Antibody design against an archaeal V-type ATP synthase subunit F

The site on V-type ATP synthase subunit F from a Thermoprotei archaeon posed a problem of mixed chemistry. Its largely helical surface placed leucine, valine, methionine and proline close to positively charged lysines and exposed backbone groups. An antibody Fv had to cover the nonpolar parts while leaving the polar groups with either a partner or access to water. All structures and binding effects here were model predictions, not measurements.

Target sequence: MNIIAVGKGHAVESLKLLGFDVCKVRELSEEEAMKVCEKALEAKAIVIEEEVYKAFKHKINPVTSGMKNPPVLIVVPSIEIRETSRLKELYSLLSQAVGVKLRWVK

Starting design: VH: DVQLQESGPGLVKPSQSLSLTCSVTGYSITNGDNWNWIRQFPGNKLEWMGYIDDDGDTYYNPSLKNRVSITRDTSKNQFFLKLNSVTAEDTARYYCTRVKNGKSYWGQGTLVTVSA VL: DIVMTQSQKFMSTSVGDRVSITCKASQNIIFFVAWYQQKPGQSPKLLIYSATYRFTGVPDRFTGSGSGTDFTLTINNMKSEDLADYFCQQTFVYPFTFGAGTKLELK

Folding the sequences together gives this model.
């Protein structure tokens, strides 16, 4: 159910139309990192921009590693409107996925 | 079955570096999880030292003041602890552990004594 | 750093007793606590993870409870093989700190 998209990009909000729950990050702060972790506790999958992931990994990794059923984690280079078809396909795959870390390959 | 085994010198002189190896069998250290070093002092106090994750990123206990580094050799399925500038206070039993989905898996530990 | 406090360093008990060992975190750690058993000459063994889940092979007389800051490991129907040191650890944020331990002894 909860597939979240996390990013700084202005296009991240448009992913709501594809069914993502969206977490737009304005600053790479500890407060924003905790907000992402709170959403991760209920998420089936997380699609996260690489810049944000690198900044928040110190908080995200311990939380997800400590969960019995962690979300699938997908690190992408960026979330942009021209990636919409790939993101639709990814959403479909994630709707059926459990507990696997995947990497976006260009 | 995944097994972790610590190895290295049991005696290290003060001011030198302590180097330990964790050999992992039954699971690739690049296939997930966090790969930790933990030590237990005389008197039983436990201290988490740091981990290296499956991507090779490292995270350390700030109390070790940059004396610690954790590295890996993925071709040998091993990860390593280096602790610089040791003193007698670094005498402890050193464990390597794997953390997956809240579960921790421990090696048997190896005693390291720091003495002149 | 999150301080994990086990207020009782020693507990005297008898076979058949119900024993409760407590651990208090200095800040909210949700459910990110693990409990370990350690017998002399052995490495710590995981009993409970994520506050309430028993690790594989752990007898059902061991139960974990609590959330937030207050956590309890309970041993129902204490057996002689349960005489050991017990440690809690927070697994929420690094550094992943341990309690000082509680040693169970026979009366």
């Amino acid at each position: 159910m909860n597939i979240i998209a996390v990013g700084k990009g202005h296009a991240v909000e448009s992913l709501k139309l594809l069914g993502f729950d969206v977490c737009k990050v304005r600053e790479l702060s500890e407060e924003e990192a905790m907000k992402v972790c709170e959403k991760a506790l209920e998420a089936k999958a997380i699609v996260i921009e690489e810049e944000v992931y690198k900044a928040f990994k110190h908080k995200i990794n311990p939380v997800t590693s400590g969960m019995k059923n962690p979300p699938v984690l997908i690190v992408v280079p960026s979330i942009e409107i021209r990636e919409t078809s790939r993101l639709k396909e990814l959403y479909s795959l994630l709707s059926q996925a459990v507990g696997v870390k995947l990497r976006w390959v260009k | 079955d995944v097994q972790l085994q610590e190895s290295g010198p049991g005696l290290v002189k003060p001011s030198q570096s302590l180097s330990l190896t964790c050999s992992v069998t039954g699971y690739s250290i690049t296939n997930g999880d966090n790969w930790n070093w933990i030590r237990q002092f005389p008197g039983n106090k436990l201290e988490w030292m740091g981990y290296i994750d499956d991507d090779g990123d490292t995270y350390y206990n700030p109390s070790l003041k940059n004396r610690v580094s954790i590295t890996r050799d993925t071709s040998k399925n091993q990860f390593f602890l280096k602790l610089n500038s040791v003193t007698a206070e670094d005498t402890a039993r050193y464990y390597c552990t794997r953390v997956k989905n809240g579960k921790s898996y421990w090696g048997q530990g190896t005693l390291v004594t720091v003495s002149a | 750093d999150i301080v994990m406090t086990q207020s009782q360093k020693f507990m005297s008990t008898s076979v058949g007793d119900r024993v409760s060992i407590t651990c208090k975190a200095s800040q909210n750690i949700i459910f990110f606590v693990a409990w370990y058993q350690q017998k002399p000459g052995q490495s710590p063994k995981l009993l409970i993870y994520s506050a309430t889940y028993r690790f594989t092979g752990v007898p059902d007389r061991f139960t974990g409870s609590g959330s937030g800051t207050d956590f309890t490991l309970t041993i129902n129907n204490m057996k002689s093989e349960d005489l050991a040191d017990y440690f809690c650890q927070q697994t929420f944020v690094y550094p992943f700190t341990f309690g000082a331990g509680t040693k169970l002894e026979l009366k």

Numbering runs sequentially along each chain, and binder residues are marked VH or VL. In the starting model, aspartates in CDR-H2 formed salt bridges with target Lys57, Lys101 and Arg103, and the CDR-H3 backbone hydrogen-bonded to target Ser65. The VL loops covered target Met34, Leu41, Pro62 and Val63. Each design was made from, and compared with, the best one so far, called the reference.

The first design changed VL Ile30 to Phe in CDR-L1, where the isoleucine had rested against target Leu41. The substitution was predicted to be strongly favorable, and this design became the reference. The phenylalanine kept that contact and also reached target Glu38. Nearby, VL Phe31 gained contact with target Met67, while VL Val93 lost its contact with target Lys59. The larger ring probably covered more of the helix face than isoleucine could.

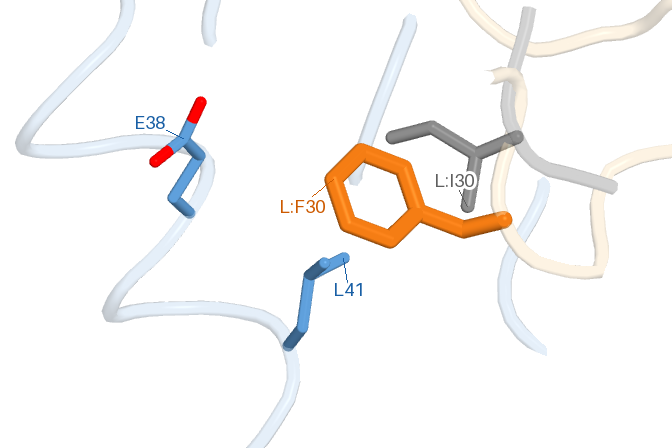
VL Ile30 to Phe beside target Glu38 and Leu41, with the old side chain in gray, the new one in orange and target residues in blue. The close-ups each come from a single predicted structure, whose polar contacts are dashed; only those that persist from model to model count as bonds in the text.

The second design combined VH Tyr59 to Thr in CDR-H2 with VH Gly102 to Trp in CDR-H3. The tyrosine had lain against target His58, Asn61 and Pro62, and the glycine had shared a backbone hydrogen bond with target Ser65. With both substitutions, predicted affinity fell sharply, and neither was kept. No reliable pose emerged. Lost aromatic packing or crowding by tryptophan could have been responsible, but this design did not separate them.

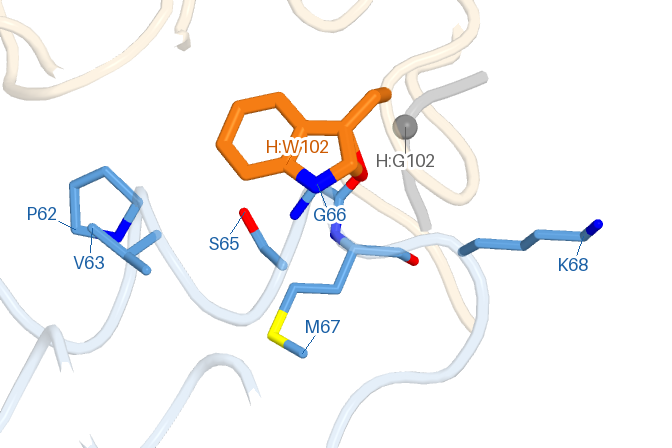
VH Gly102 to Trp, with target Pro62, Val63 and Ser65 through Lys68.

Next, VH Gly102 was changed to Asn alone, putting a modest polar side chain at the backbone contact with target Ser65. This rendered the binder far less potent in the prediction, so glycine stayed. The model could not place the variant with confidence. The close approach of the two backbones may have left no room for a side chain.

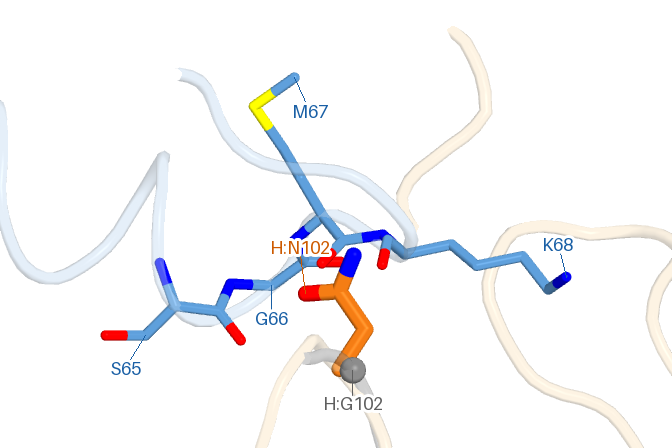
VH Gly102 to Asn, laid onto the reference pose beside target Ser65 through Lys68.

The fourth design changed VH Tyr51 to Arg in CDR-H2, replacing a hydrogen-bond partner of target Asn61. For this variant, modelled binding deteriorated greatly, and the reference stood. The binder took a different pose, in which the arginine had no lasting contact with the target. A positive charge near the aspartates that engaged the target's lysines may have disturbed that pairing.

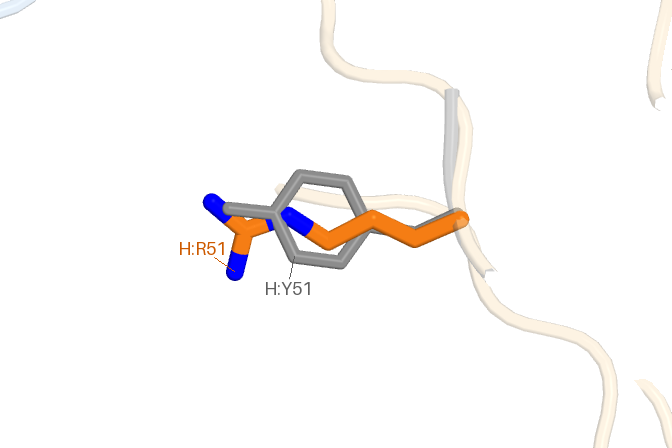
VH Tyr51 to Arg, with the reference binder laid onto the variant's pose and no target residue close enough to draw.

The fifth design changed VH Gly102 to Met, again at the backbone bond to target Ser65. Against the reference, the computed outcome was strongly negative, and the substitution was dropped. No dependable pose was found. Flexible, nonpolar methionine had fared like polar asparagine and the pair containing tryptophan, suggesting that the loop needed either glycine's small size or its unusual backbone freedom.

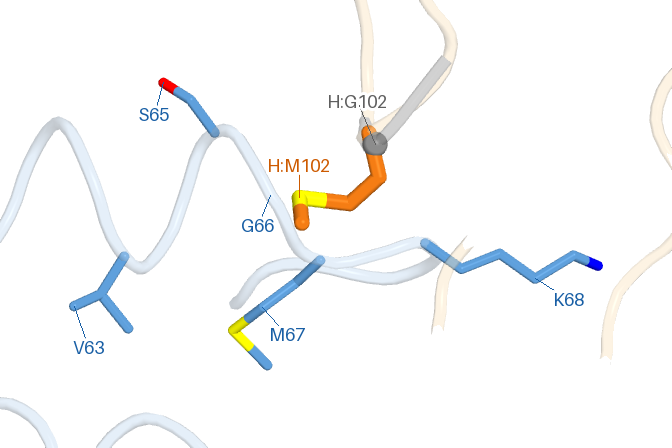
VH Gly102 to Met, laid onto the reference pose beside target Val63 and Ser65 through Lys68.

In CDR-L3, VL Phe92 to Tyr added a hydroxyl to a ring that had sat against target Met34 and Val63. The result was a better predicted binder, which became the reference. The tyrosine touched the same residues, so the contacts did not explain the gain. Its hydroxyl may have suited a partly exposed position while the ring preserved the packing.

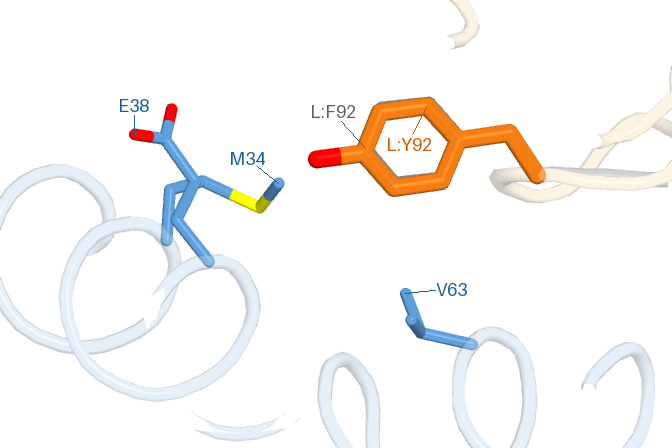
VL Phe92 to Tyr, with target Met34, Glu38 and Val63.

The seventh design changed VL Phe96 to Tyr in the same loop, where the phenylalanine had leaned on target Pro62. This was predicted to be strongly unfavorable and was not retained. Without a trustworthy pose, the cause was uncertain, though the hydroxyl may have been hard to accommodate in this version of the interface.

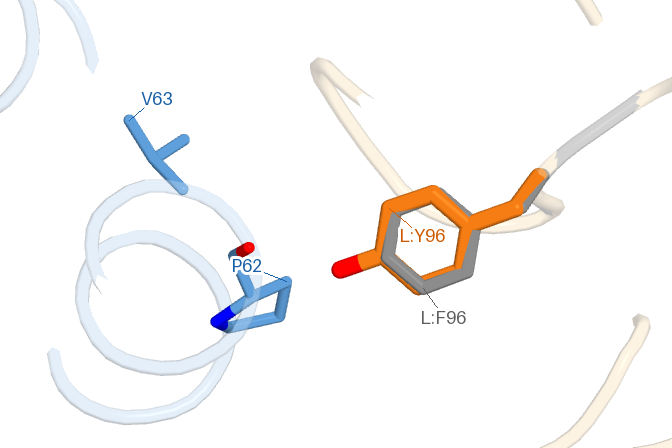
VL Phe96 to Tyr, laid onto the reference pose beside target Pro62 and Val63.

The eighth design paired VH Tyr51 to Leu with VL Phe32 to Leu. The tyrosine had hydrogen-bonded to target Asn61, and the phenylalanine, in CDR-L1, had touched target Leu41, Val63, Gly66 and Met67. With the pair in place, expected affinity increased, and both entered the reference.

VH Leu51 made no stable target contact, and VL Leu32 touched only target Val63 and Gly66. Elsewhere, VL Phe31 gained contact with target Leu41, VL Tyr49 hydrogen-bonded to target Lys68, and VL Ser50 bonded to the backbone of target Gly66. VH Tyr59 lost contact with target Asn61 and Pro62, as did VH Asn101 with target Lys68. The smaller side chains may have let VL settle more favorably, although neither could be credited alone. Since leucine also gave up the bond to target Asn61, that loss by itself seemed unlikely to explain the earlier arginine result.

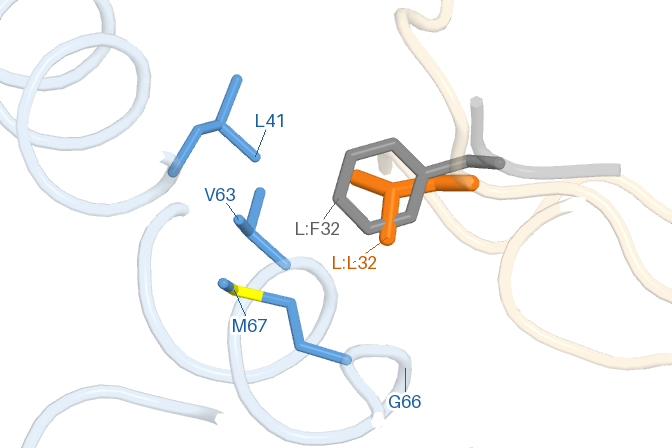
VL Phe32 to Leu, with target Leu41, Val63, Gly66 and Met67.

VL Phe96 to Tyr was then tried in the new reference, where the ring still met target Pro62. This time it left the binder about equally potent in the model, and phenylalanine was kept. The tyrosine preserved the packing and added a hydrogen bond to that proline's backbone. The two leucine substitutions may have made room for the hydroxyl, whose new bond perhaps only repaid the cost of leaving water.

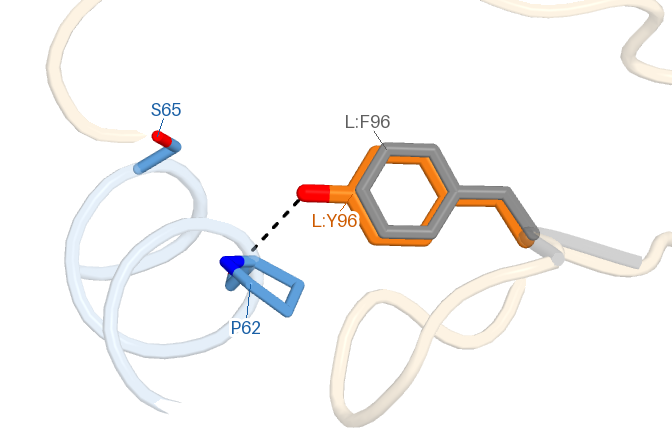
VL Phe96 to Tyr, with target Pro62 and Ser65.

The tenth design changed VL Val93 to Ser in CDR-L3, where valine had only grazed target Met34 and Pro62. Predicted binding persisted essentially unchanged, and the reference stood. Serine retained just a faint contact with the proline, suggesting that this side chain contributed little in either form.

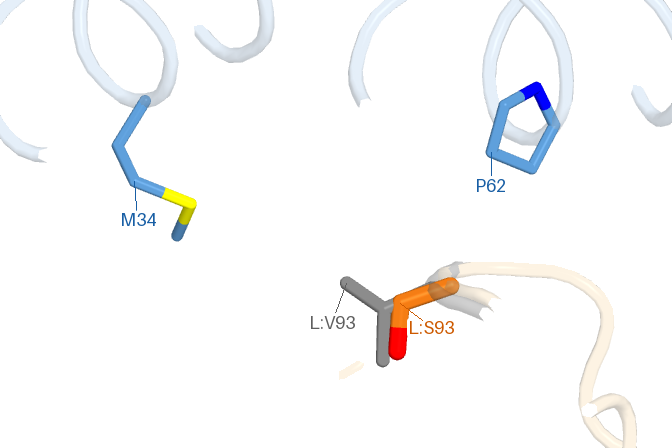
VL Val93 to Ser, with target Met34 and Pro62.

VL Leu32 to Tyr put an aromatic ring back where leucine had contacted target Val63 and Gly66. The computed outcome was strongly negative relative to the reference, so leucine stayed. Tyrosine kept those contacts, reached target Leu41 and Met67, and hydrogen-bonded to the backbone of target Val63. However, VL Tyr49 and VL Ser50 both lost their hydrogen bonds to target Lys68. The bulkier residue probably gained local contacts at the expense of its neighbors' fit.

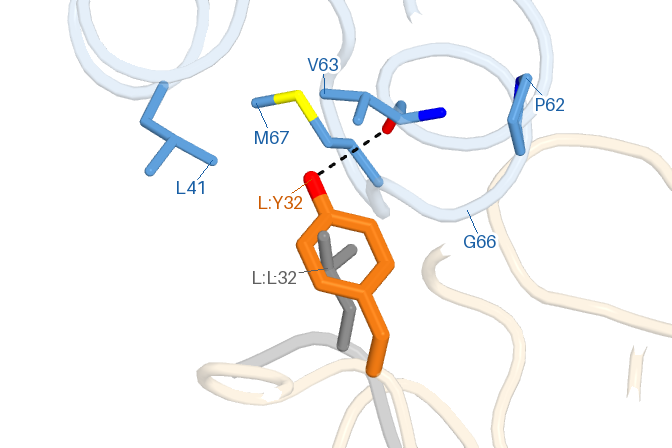
VL Leu32 to Tyr, with target Leu41, Pro62, Val63, Gly66 and Met67.

In CDR-L2, VL Ser50 to Arg replaced a small residue that had hydrogen-bonded to the backbone of target Gly66 and Lys68. The prediction was a much worse binder, which was set aside. Arginine merely lay against target Gly66, and the pose shifted. VL Phe30 gained contact with target Cys37 and Val63, and VL Phe31 also reached that valine. Meanwhile, VH Asn34 lost its hydrogen bond to target Ser65, and VH Asp53 and VH Asp55 lost their salt bridges to target Lys57. The long side chain probably did not fit, displacing the binder enough to disrupt VH as well.

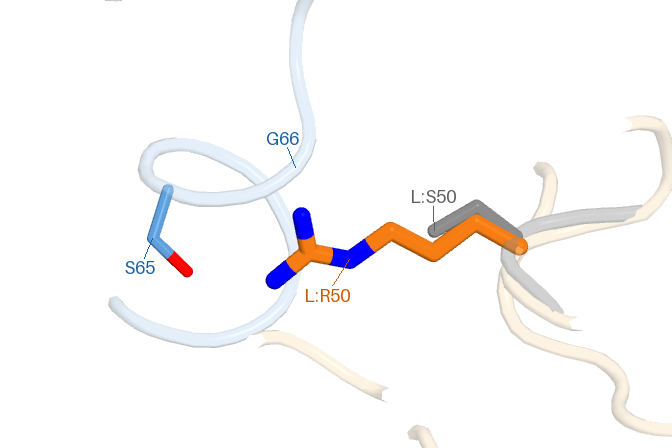
VL Ser50 to Arg near target Ser65 and Gly66, with the reference binder laid onto the variant's pose.

VH Asp54 to Gln removed a CDR-H2 charge that had paired with target Lys101. It had no appreciable predicted effect, and aspartate was retained. Glutamine found no consistent partner on the target. The salt bridge seemed dispensable, perhaps because VH Asp55 also engaged that lysine in the reference.

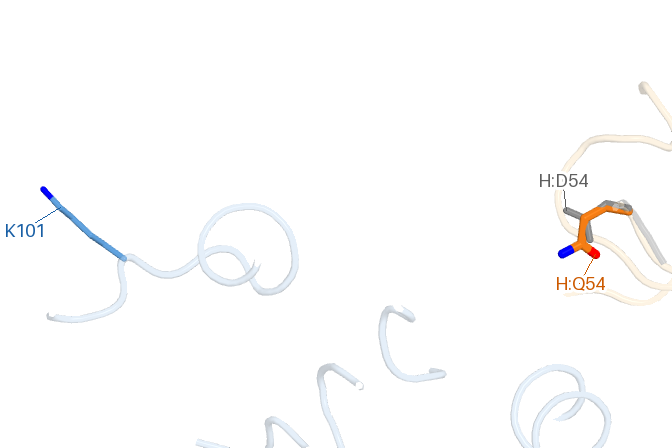
VH Asp54 to Gln, with target Lys101.

VL Tyr49 to Asn altered a framework residue that had both lain against target Lys68 and hydrogen-bonded to it. With asparagine there, expected affinity decreased steeply, and tyrosine stayed. The model gave no convincing pose. Asparagine was probably too short to reach the lysine, and it lacked a ring to support the lysine's aliphatic stem.

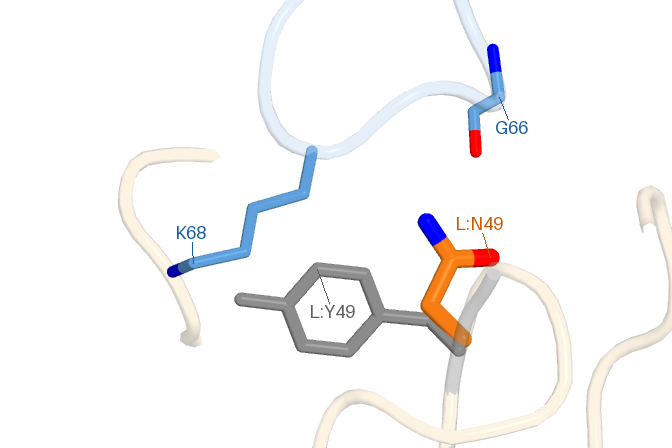
VL Tyr49 to Asn, laid onto the reference pose beside target Gly66 and Lys68.

VL Tyr92 to Gln removed the ring that had covered target Met34 and Val63. This made the binder far less potent in the prediction, and the reference was unchanged. Glutamine only brushed target Met34, Lys59, Pro62 and Val63. Phenylalanine and tyrosine had both packed here, so the patch appeared to need a broad ring that a flexible amide could not replace.

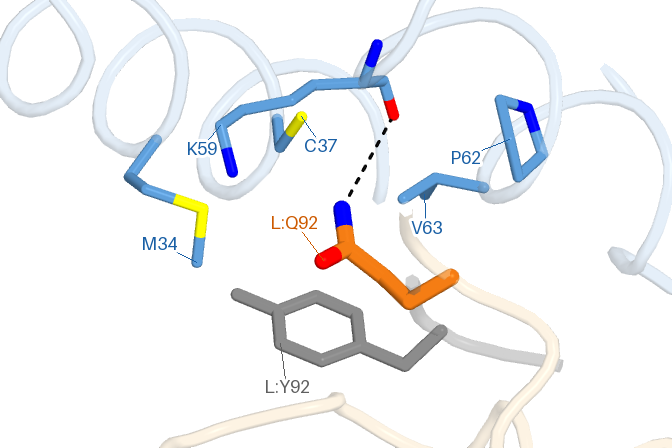
VL Tyr92 to Gln, with target Met34, Cys37, Lys59, Pro62 and Val63.

The best design overall was the eighth, carrying VH Tyr51 to Leu, VL Ile30 to Phe, VL Phe32 to Leu and VL Phe92 to Tyr. It was predicted to bind far better than the starting design, and its interface was modelled with confidence.

Final design: VH: DVQLQESGPGLVKPSQSLSLTCSVTGYSITNGDNWNWIRQFPGNKLEWMGLIDDDGDTYYNPSLKNRVSITRDTSKNQFFLKLNSVTAEDTARYYCTRVKNGKSYWGQGTLVTVSA VL: DIVMTQSQKFMSTSVGDRVSITCKASQNIFFLVAWYQQKPGQSPKLLIYSATYRFTGVPDRFTGSGSGTDFTLTINNMKSEDLADYFCQQTYVYPFTFGAGTKLELK

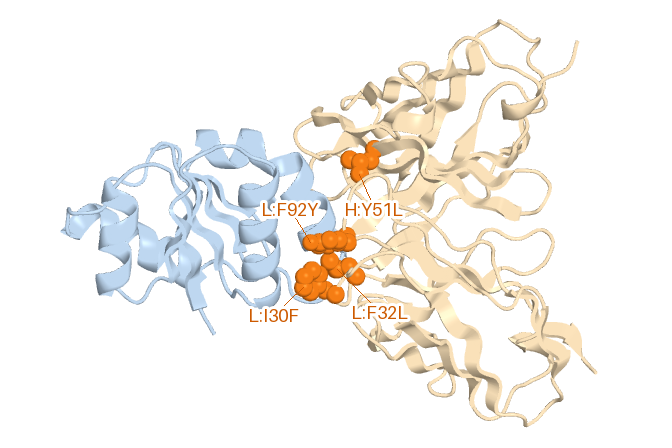
The whole final complex, with the target in pale blue, the binder in pale orange and the side chains that differ from the start as orange spheres.

The predictions favored aromatic cover for the target's nonpolar surface: VL Phe30 and VL Phe31 on target Leu41, VL Tyr92 on target Met34 and Val63, and VL Phe96 on target Pro62. Along target Ser65 through Lys68, they favored the compact VH Gly102 and VL Ser50, with VL Tyr49 supporting the lysine. VL Leu32 and VH Leu51 were favored as a pair. The acidic VH Asp53, VH Asp55 and VH Asp57 met target Lys57 in the final model, though none was varied, while VH Asp54 and VL Val93 each tolerated a neutral polar replacement.

The predictions disfavored adding a side chain at VH 102, arginine at VH 51 or VL 50, tyrosine at VL 32, and replacing the ring at VL 49 or VL 92 with an amide. Tyrosine at VL 96 was neutral at best. Extra contacts brought no predicted benefit when they came with the loss of the hydrogen bonds to target Ser65 or Lys68.